Editing a minibinder against a Hydrotalea protein

The target is a nucleotidyltransferase substrate binding protein (TIGR01987 family) from Hydrotalea.

Target sequence: MLNKQLALLRADFALLEEAMLQMEYSIQKCKHLIEMPVEAYTPEALEHIEAYTARFARLSDMYLKKIIRNIAVMEGYATNSFRETLELGSKLGFIANANILLEIRVFRNEIAHDYIPLLQSKIFVEVNRVLPYLLENIQTSKKYMVLNGWL

Starting binder sequence: MSDIISFEDEVDSADFESPAELRAAMIAYLRRTTDAVEASTDPEDRARLDRLFDEAFDVFDRELAALRR

Co-folded model of the target and the binder:
């Protein structure tokens, strides 16, 4: 039972690390676009921004729905709502900033609708603002898992 | 019992004109609801607030789609 939970935790985190490599590639490709006005975006720039926001949404989803849930399960909390998992993570120290994860989940839901290309520049700016906090939370959770001998 | 009403009721009483306004309202709602759960000692009130928290995401998705029609 515990060995299956640990195997799942390790497998899910390995997939998250692959997603982080993709996110880092998109960060590099979009780095210069952060300071450019939307009117200056070429079709190529818009394509890179779409990949950036999609990869942020994928990374956010994997972290929020799998990684922090896997940690909660290892700690003996088999069925937790999203709010309960954030509360637990704050108390045990595997989440550094639960409030920003609320924002990130809302952005992830907004991106998932994929409604209007014109909004890509606005979503991109907001994603860029919160992305460092997502990465910080991932590192905090990773450190927690390493300290417990799970990774 | 806390003053927190459903997000659906908040949206029904407000006239949001943009996704950015709806997003800001949703984030504020989730924070208020989280604070209310953490402050509550009544298990039934906490359960109600948790349901409101979870339901808010479905409401957000529906209202976002309506704004974009």
């Amino acid at each position: 039972m515990l060995n299956k939970q640990l195997a799942l935790l390790r497998a899910d985190f390995a997939l998250l690390e692959e997603a982080m490599l993709q996110m880092e590639y998109s960060i590099q490709k979009c780095k210069h676009l952060i300071e450019m006005p939307v009117e200056a975006y070429t079709p190529e720039a818009l394509e890179h921004i779409e990949a950036y926001t999609a990869r942020f949404a994928r990374l956010s989803d994997m972290y929020l729905k799998k990684i922090i849930r896997n940690i909660a399960v290892m700690e003996g909390y088999a069925t937790n709502s999203f709010r309960e998992t954030l509360e637990l993570g704050s108390k045990l120290g595997f989440i550094a900033n639960a409030n920003i994860l609320l924002e990130i989940r809302v952005f992830r839901n907004e991106i998932a609708h994929d409604y209007i290309p014109l909004l890509q520049s606005k979503i991109f700016v907001e994603v860029n603002r919160v992305l460092p906090y997502l990465l910080e939370n991932i590192q905090t959770s990773k450190k927690y898992m390493v300290l417990n001998g799970w990774l | 019992m806390s003053d927190i009403i459903s997000f659906e009721d908040e949206v029904d009483s407000a006239d949001f004109e943009s996704p950015a306004e709806l997003r800001a309202a949703m984030i504020a709602y989730l924070r208020r609801t989280t604070d209310a759960v953490e402050a509550s000692t009544d298990p039934e009130d906490r359960a109600r607030l948790d349901r409101l928290f979870d339901e808010a995401f479905d409401v957000f998705d529906r209202e976002l789609a309506a704004l974009r029609r």

All structures and binding effects here are model predictions, not experimental findings.

Would I regret ordering a binder with Glu38Met, Phe53Pro, Asp54Val and Leu64Val? Probably; predicted binding is far worse than for the starting design, which stays the best design so far. The variant cannot be placed reliably on the target. In the binder's third helix, Phe53 had rested against target Phe82, Arg83 and Leu102. Proline removes that ring and tends to break helices, making it a plausible culprit among the four edits.

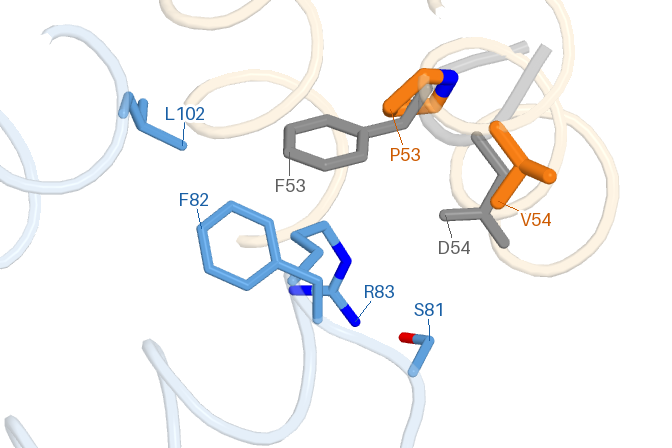
Phe53Pro and Asp54Val overlaid on the earlier pose near target Phe82, Arg83 and Leu102, with old side chains gray, new ones orange and target residues blue. Only one of the repeated predictions is pictured each time, with dashes for its possible hydrogen bonds; a bond that most other predictions lack is treated as absent in the text.

Can Pro19Tyr, Leu30Met, Asp50Tyr and Arg68Met together be regarded as beneficial for engaging the target? No, they are predicted to be strongly detrimental, leaving no dependable binding geometry, and are dropped. Binder Asp50 had formed a salt bridge with target Arg83, and binder Arg68 another with target Glu110. Uncharged replacements can make neither, which may contribute.

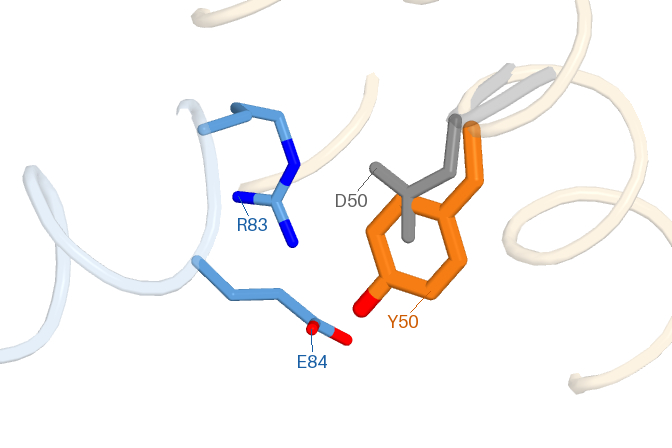
Asp50Tyr overlaid on the earlier pose beside target Arg83 and Glu84.

Does the variant with Leu64Phe and Ala65Gly outperform the best design so far? No, it is predicted to bind far worse, its position is unresolved, and it is set aside. Binder Leu64 had nestled against target Glu110 and His113, where a rigid ring may fit poorly. Binder Ala65 had no lasting contact, but glycine could loosen the helix.

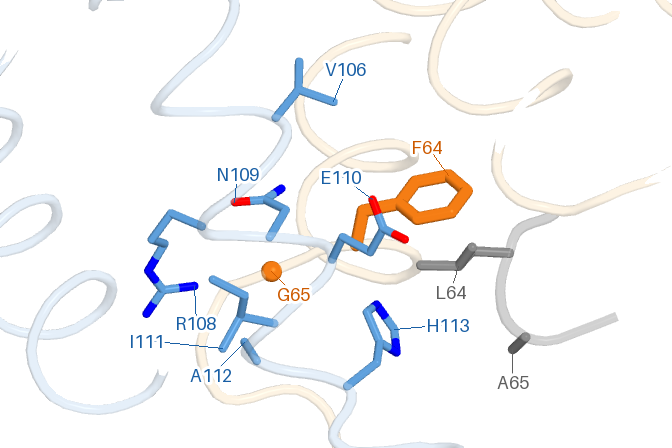
Leu64Phe and Ala65Gly overlaid on the earlier pose near target Asn109, Glu110 and His113.

Are Thr34Trp, Asp50Asn, Phe60Lys and Asp61Thr edits I'd regret ordering? Not really; predicted binding is about unchanged, and none is kept. In the binder's second helix, Trp34 lies against target Arg83, Leu86 and Glu87, a region threonine only grazed. Binder Asn50 trades the salt bridge for hydrogen bonds to target Arg83 and Glu84, while Thr61 hydrogen bonds to target His113 instead of Asn109. Binder Lys60 gives up phenylalanine's contacts with target Val106, Asn109 and Glu110. Gains and losses may cancel.

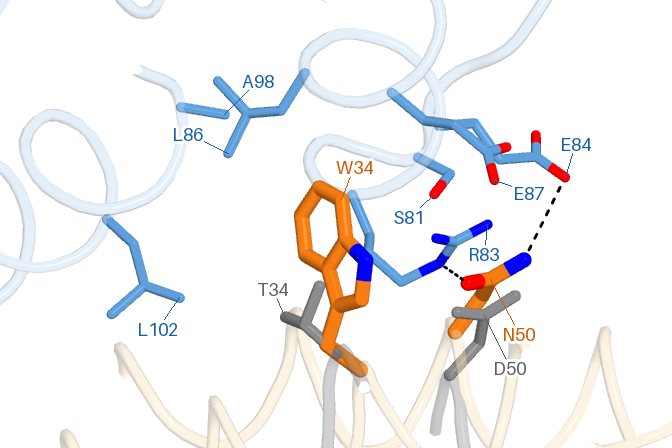
Asp50Asn and Thr34Trp with target Arg83, Glu84, Leu86 and Glu87.

Do Met26Tyr, Asp61Thr, Leu64Arg and Ala65Thr benefit engagement of the target? No, the model finds them highly detrimental and settles on no arrangement, so they are discarded. Binder Met26 had touched target Val106, where tyrosine could be too bulky, and Leu64Arg puts a charge into a packing position. Asp61Thr was tolerated in the previous trial, so suspicion leans toward the others.

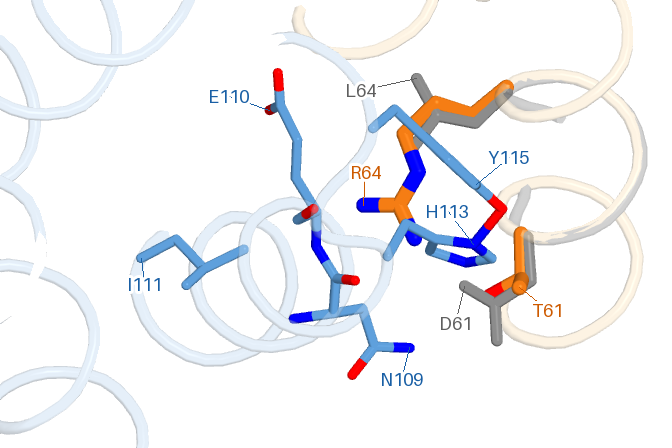
Leu64Arg and Asp61Thr overlaid on the earlier pose near target Asn109, Glu110 and His113.

Does a binder carrying Pro19Ile and Phe57Trp outperform the best design so far? Yes, it is predicted to bind better, and both edits are carried forward. Binder Ile19 rests on target Glu110, which proline scarcely reached. Binder Trp57 keeps phenylalanine's contacts with target Phe82 and Arg105 and extends to Val106, although binder Phe60 loses touch with target Glu110. The broader ring probably covers more nonpolar surface, but the two edits share the credit.

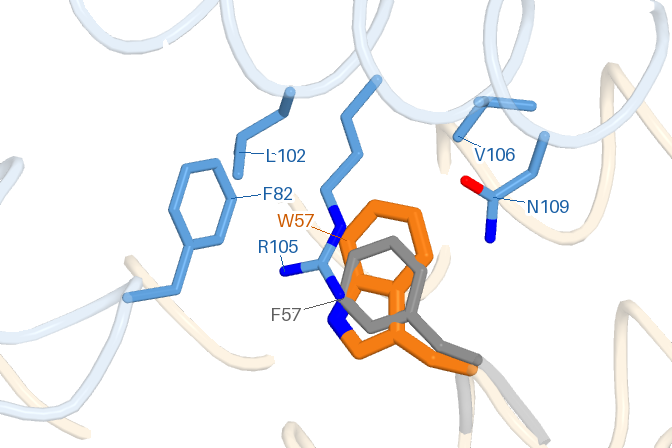
Phe57Trp with target Phe82, Arg105 and Val106.

Would I regret ordering Arg31Ile with Val37Ala? Not really; computed binding is much the same, and the best design so far stands. Binder position 31 exchanges a salt bridge with target Glu103 for contact with target Asn99, and the smaller Ala37 still reaches target Arg83. That salt bridge appears dispensable in this setting.

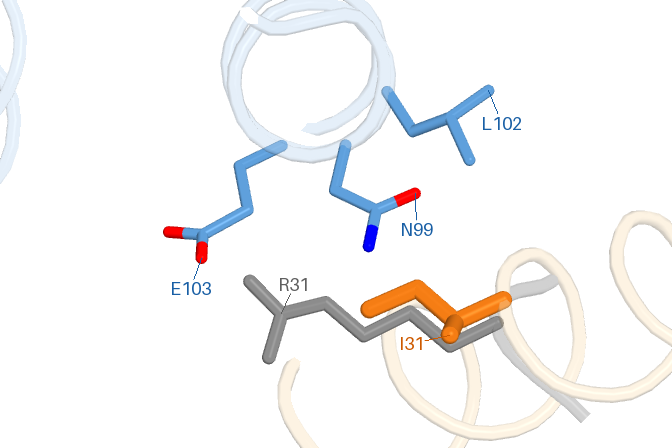
Arg31Ile with target Asn99, Leu102 and Glu103.

Can Arg23Glu and Glu38Lys be considered beneficial? No, the pair is predicted to be very detrimental, yields no trustworthy complex, and is not kept. Binder Arg23 had lain against target Phe107 and paired with Glu110, so glutamate would turn attraction into repulsion. Glu38Lys should relieve a like-charge encounter with target Glu87, which makes the edit at 23 the likelier cause.

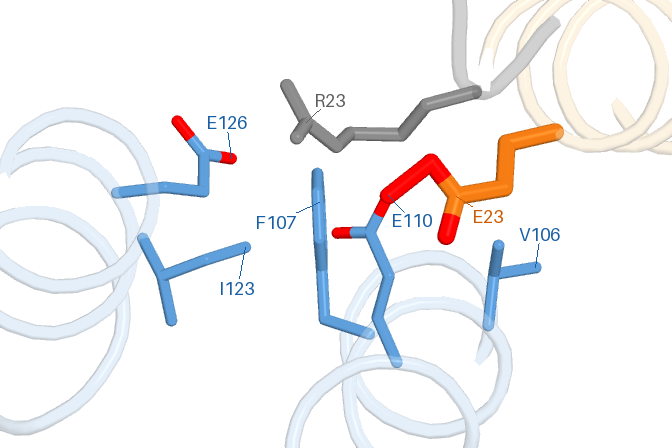
Arg23Glu with target Val106, Phe107 and Glu110.

Does the variant with Leu30Phe, Asp50Glu, Phe53Glu and Arg68Tyr bind better than the best design so far? No, it falls far behind in the prediction, with no settled placement, and is dropped. Phe53Glu brings a charge to the nonpolar patch around target Phe82 and Leu102. Binder Arg68 had by now been hydrogen bonding to the backbone of target Glu110 and His113 and pairing with Asp114, a salt bridge tyrosine cannot make. Either change could be costly.

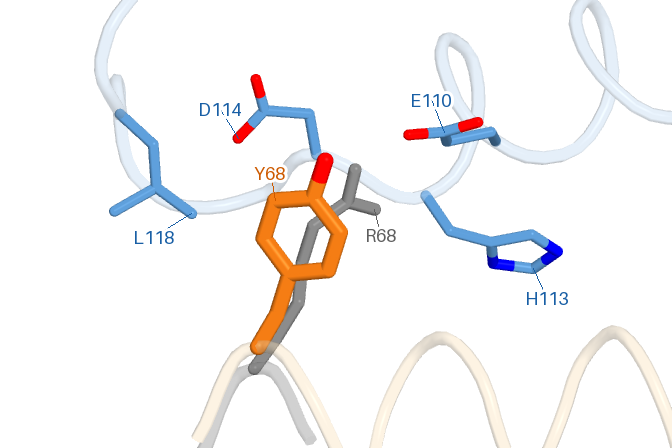
Arg68Tyr with target Glu110, His113 and Asp114.

Is Ile19Val plus Asp50Glu something I'd regret ordering? Not really; modelled binding holds about level, and neither edit is adopted. Binder Val19 still meets target Glu110. Binder Glu50 preserves the salt bridge to target Arg83 and also leans against it, while remaining near the like-charged Glu84. These conservative swaps seem to keep the chemistry that counts.

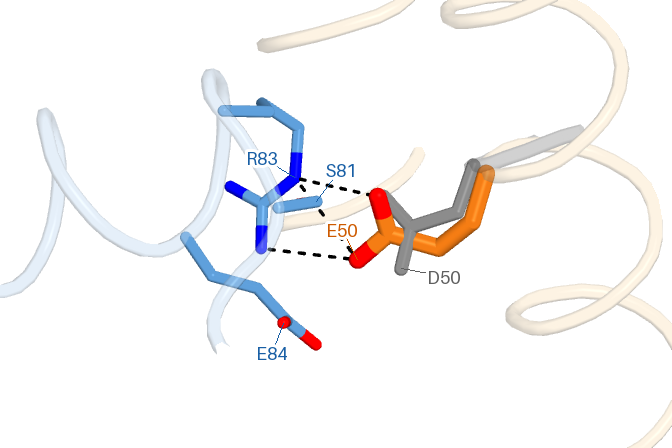
Asp50Glu with target Ser81, Arg83 and Glu84.

Are Leu30Ile and Asp50Ala beneficial for engaging the target? No, they are predicted to do great harm, leave the binding mode uncertain, and are discarded. Alanine at binder position 50 offers target Arg83 neither a charge nor the side-chain hydrogen bond that asparagine supplied. Binder Leu30 only brushed target Leu102 and Val106, but isoleucine's different branching might disturb packing within the binder.

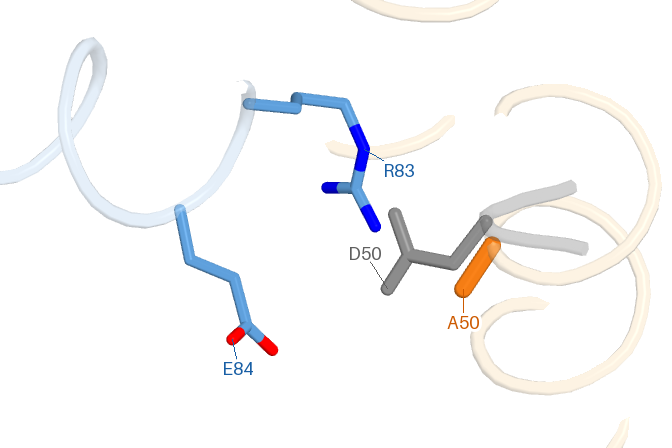
Asp50Ala with target Arg83 and Glu84.

Does the variant with Ile19Ser and Phe53His outperform the best design so far? No, its predicted binding is much worse, and it is set aside. Binder Ser19 keeps contact with target Glu110 and adds a hydrogen bond. Binder His53 still touches target Arg83 but loses Phe82 and Leu102. A smaller, polar ring seems a poor match for that hydrophobic patch, in keeping with the proline and glutamate variants, though serine may contribute.

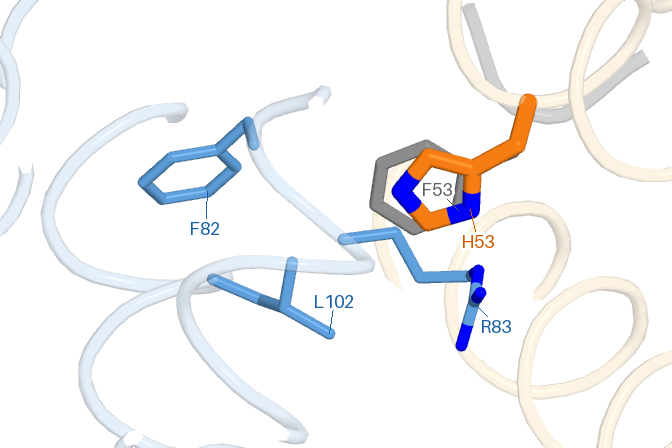
Phe53His with target Phe82, Arg83 and Leu102.

Would I regret ordering Arg23Ala, Ile27Thr, Asp50Asn and Asp54Thr together? Probably; predicted binding drops sharply, no reliable complex emerges, and none is kept. Alanine removes binder Arg23's hold on target Phe107 and Glu110. Threonine is smaller and more polar than binder Ile27, which lay against target Glu103 and Val106. Since Asp50Asn was tolerated earlier, these second-helix losses are the more likely explanation.

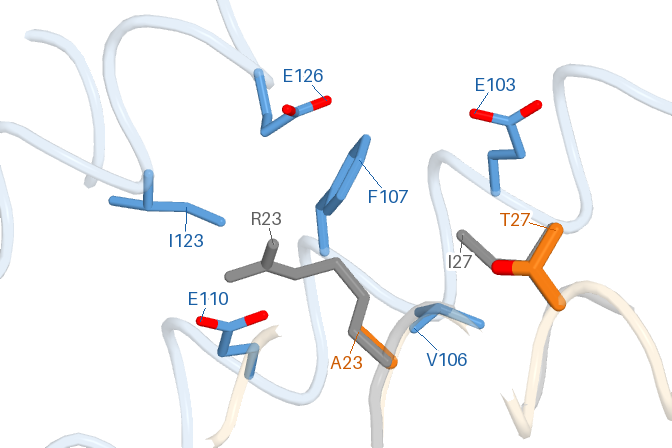
Ile27Thr and Arg23Ala overlaid on the earlier pose near target Glu103, Val106, Phe107 and Glu110.

Can Met26Ala, Thr34Tyr, Phe60Leu and Ala65Asp be regarded as beneficial? Yes, they improve predicted binding, and all four join the best design so far. Binder Tyr34 spreads across target Arg83, Leu86, Ala98 and Leu102, where threonine made only glancing contact. Binder Ala26 largely withdraws from target Val106, Leu60 keeps Val106 but leaves Asn109, and Asp65 skims target His113 and Tyr115. Meanwhile binder Trp57 gains target Leu102, and binder Leu64 gains target Asn109. Smaller side chains may let the helices settle as tyrosine fills a gap, but no edit is isolated.

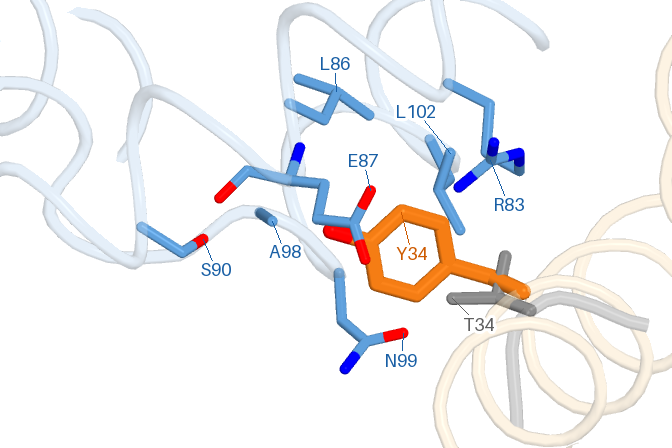
Thr34Tyr with target Arg83, Leu86, Ala98 and Leu102.

Does a binder with Arg31Ile, Tyr34Phe, Leu60Phe and Asp61Asn outperform the best design so far? No, it is predicted to bind far worse and is dropped. Binder Ile31 again trades target Glu103 for Asn99, and Phe34 retains tyrosine's contacts while adding target Glu87. Binder Phe60 regains target Asn109, but Asn61 loses the hydrogen bond to it. The previous trial's new contacts at binder Trp57 and Leu64 also vanish. These modest shifts do not fully explain so large a fall.

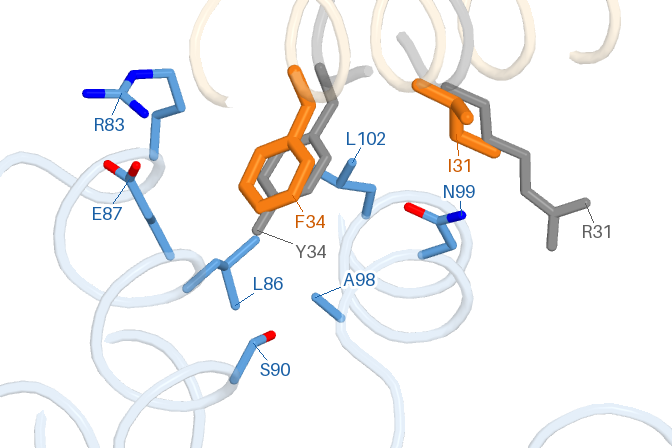
Tyr34Phe and Arg31Ile with target Arg83, Leu86, Glu87, Asn99 and Leu102.

Is Asp35Gln with Asp65Glu an order I'd regret? Not really; expected binding is about the same, so neither is retained. Binder position 35 gives up a faint contact with target Asn99. The longer binder Glu65 hydrogen bonds to target His113 and Tyr115, but such bonds at the rim may gain little over bonds to water.

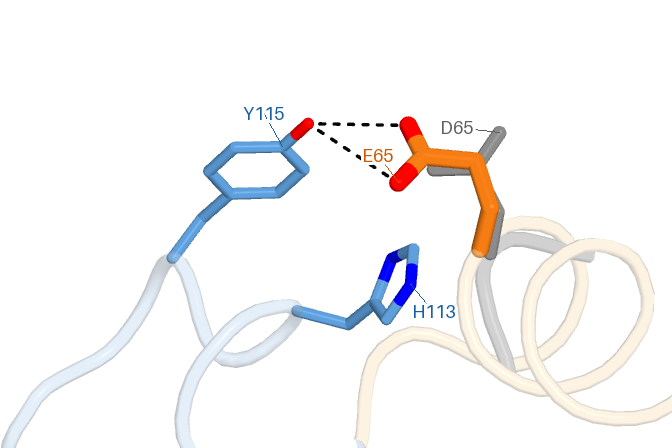
Asp65Glu with target His113 and Tyr115.

Do Ile19Val, Arg23Gln, Leu30Tyr and Leu60Pro help engage the target? No, they are predicted to be severely detrimental, cannot be modelled in a dependable complex, and are discarded. Glutamine lacks the charge that paired binder Arg23 with target Glu110. Proline would probably distort the third helix where binder Leu60 met target Val106, and tyrosine might crowd binder position 30. Ile19Val, tolerated before, is less suspect.

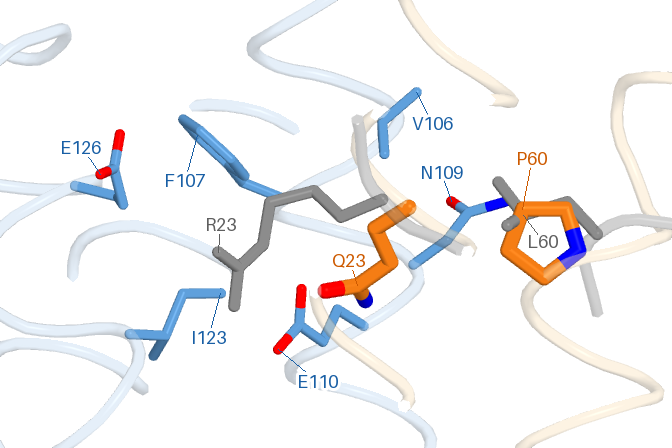
Arg23Gln and Leu60Pro overlaid on the earlier pose near target Val106, Phe107, Asn109 and Glu110.

Does the variant with Val37Glu, Trp57Phe, Asp61Asn and Arg68Tyr outperform the best design so far? No, it underperforms badly in the prediction, has no well-defined placement, and is not kept. It puts a charge where binder Val37 touched target Arg83 and shrinks the ring that spanned target Phe82, Leu102, Arg105 and Val106. It also alters the binder's hydrogen-bond partner for target Asn109 and removes the salt bridge to target Asp114. Several losses may add up.

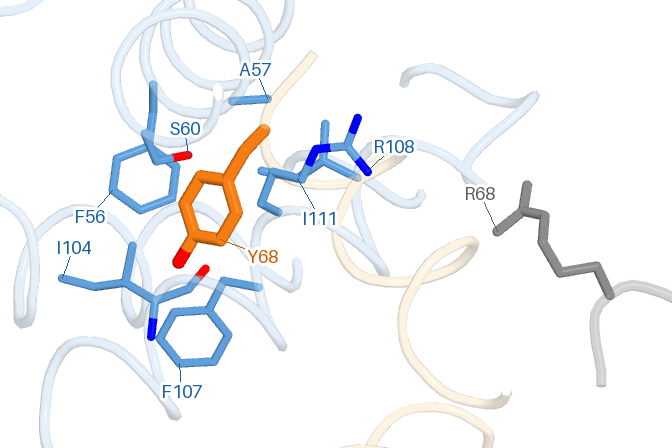
Arg68Tyr with target Phe56, Ile104, Phe107, Arg108 and Ile111.

The best design overall carries Pro19Ile, Met26Ala, Thr34Tyr, Phe57Trp, Phe60Leu and Ala65Asp. It is predicted to bind far better than the start, with a confidently modelled interface.

Final binder sequence: MSDIISFEDEVDSADFESIAELRAAAIAYLRRTYDAVEASTDPEDRARLDRLFDEAWDVLDRELDALRR

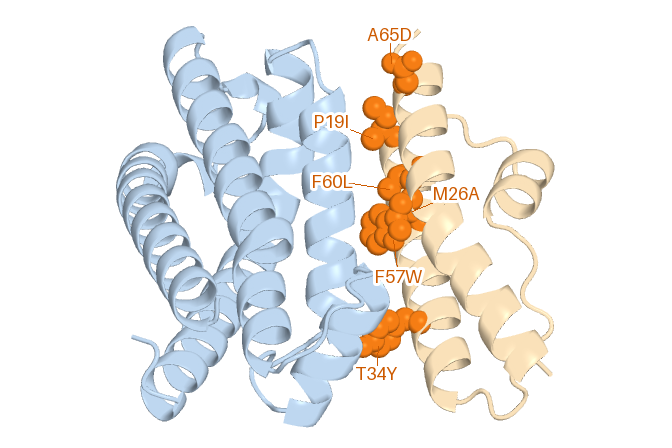
The final complex, with the target pale blue, the binder pale orange and side chains that differ from the start as orange spheres.

Because edits always came in groups, what this target wants at each position remains an inference. The predictions favor aromatic cover for the surface around target Phe82, Leu86, Leu102 and Val106, supplied by binder Tyr34, Phe53 and Trp57. They favor aliphatic side chains alongside: binder Ile27 and Leu60 against target Val106, Leu64 against target Asn109, Glu110 and His113, and isoleucine or valine at binder position 19.

Around that core, the predictions favor binder Arg23 facing target Glu110, Arg68 facing target Asp114, and Asp61 hydrogen bonding to target Asn109. Binder position 50, opposite target Arg83, appears to accept aspartate, glutamate or asparagine.

They weigh against proline or glycine within the third helix, polar replacements for binder Phe53, and loss of the positive charge at binder positions 23 or 68. Every variant that replaced binder Leu30 or Leu64, or carried Asp61Asn, also had far worse predicted binding.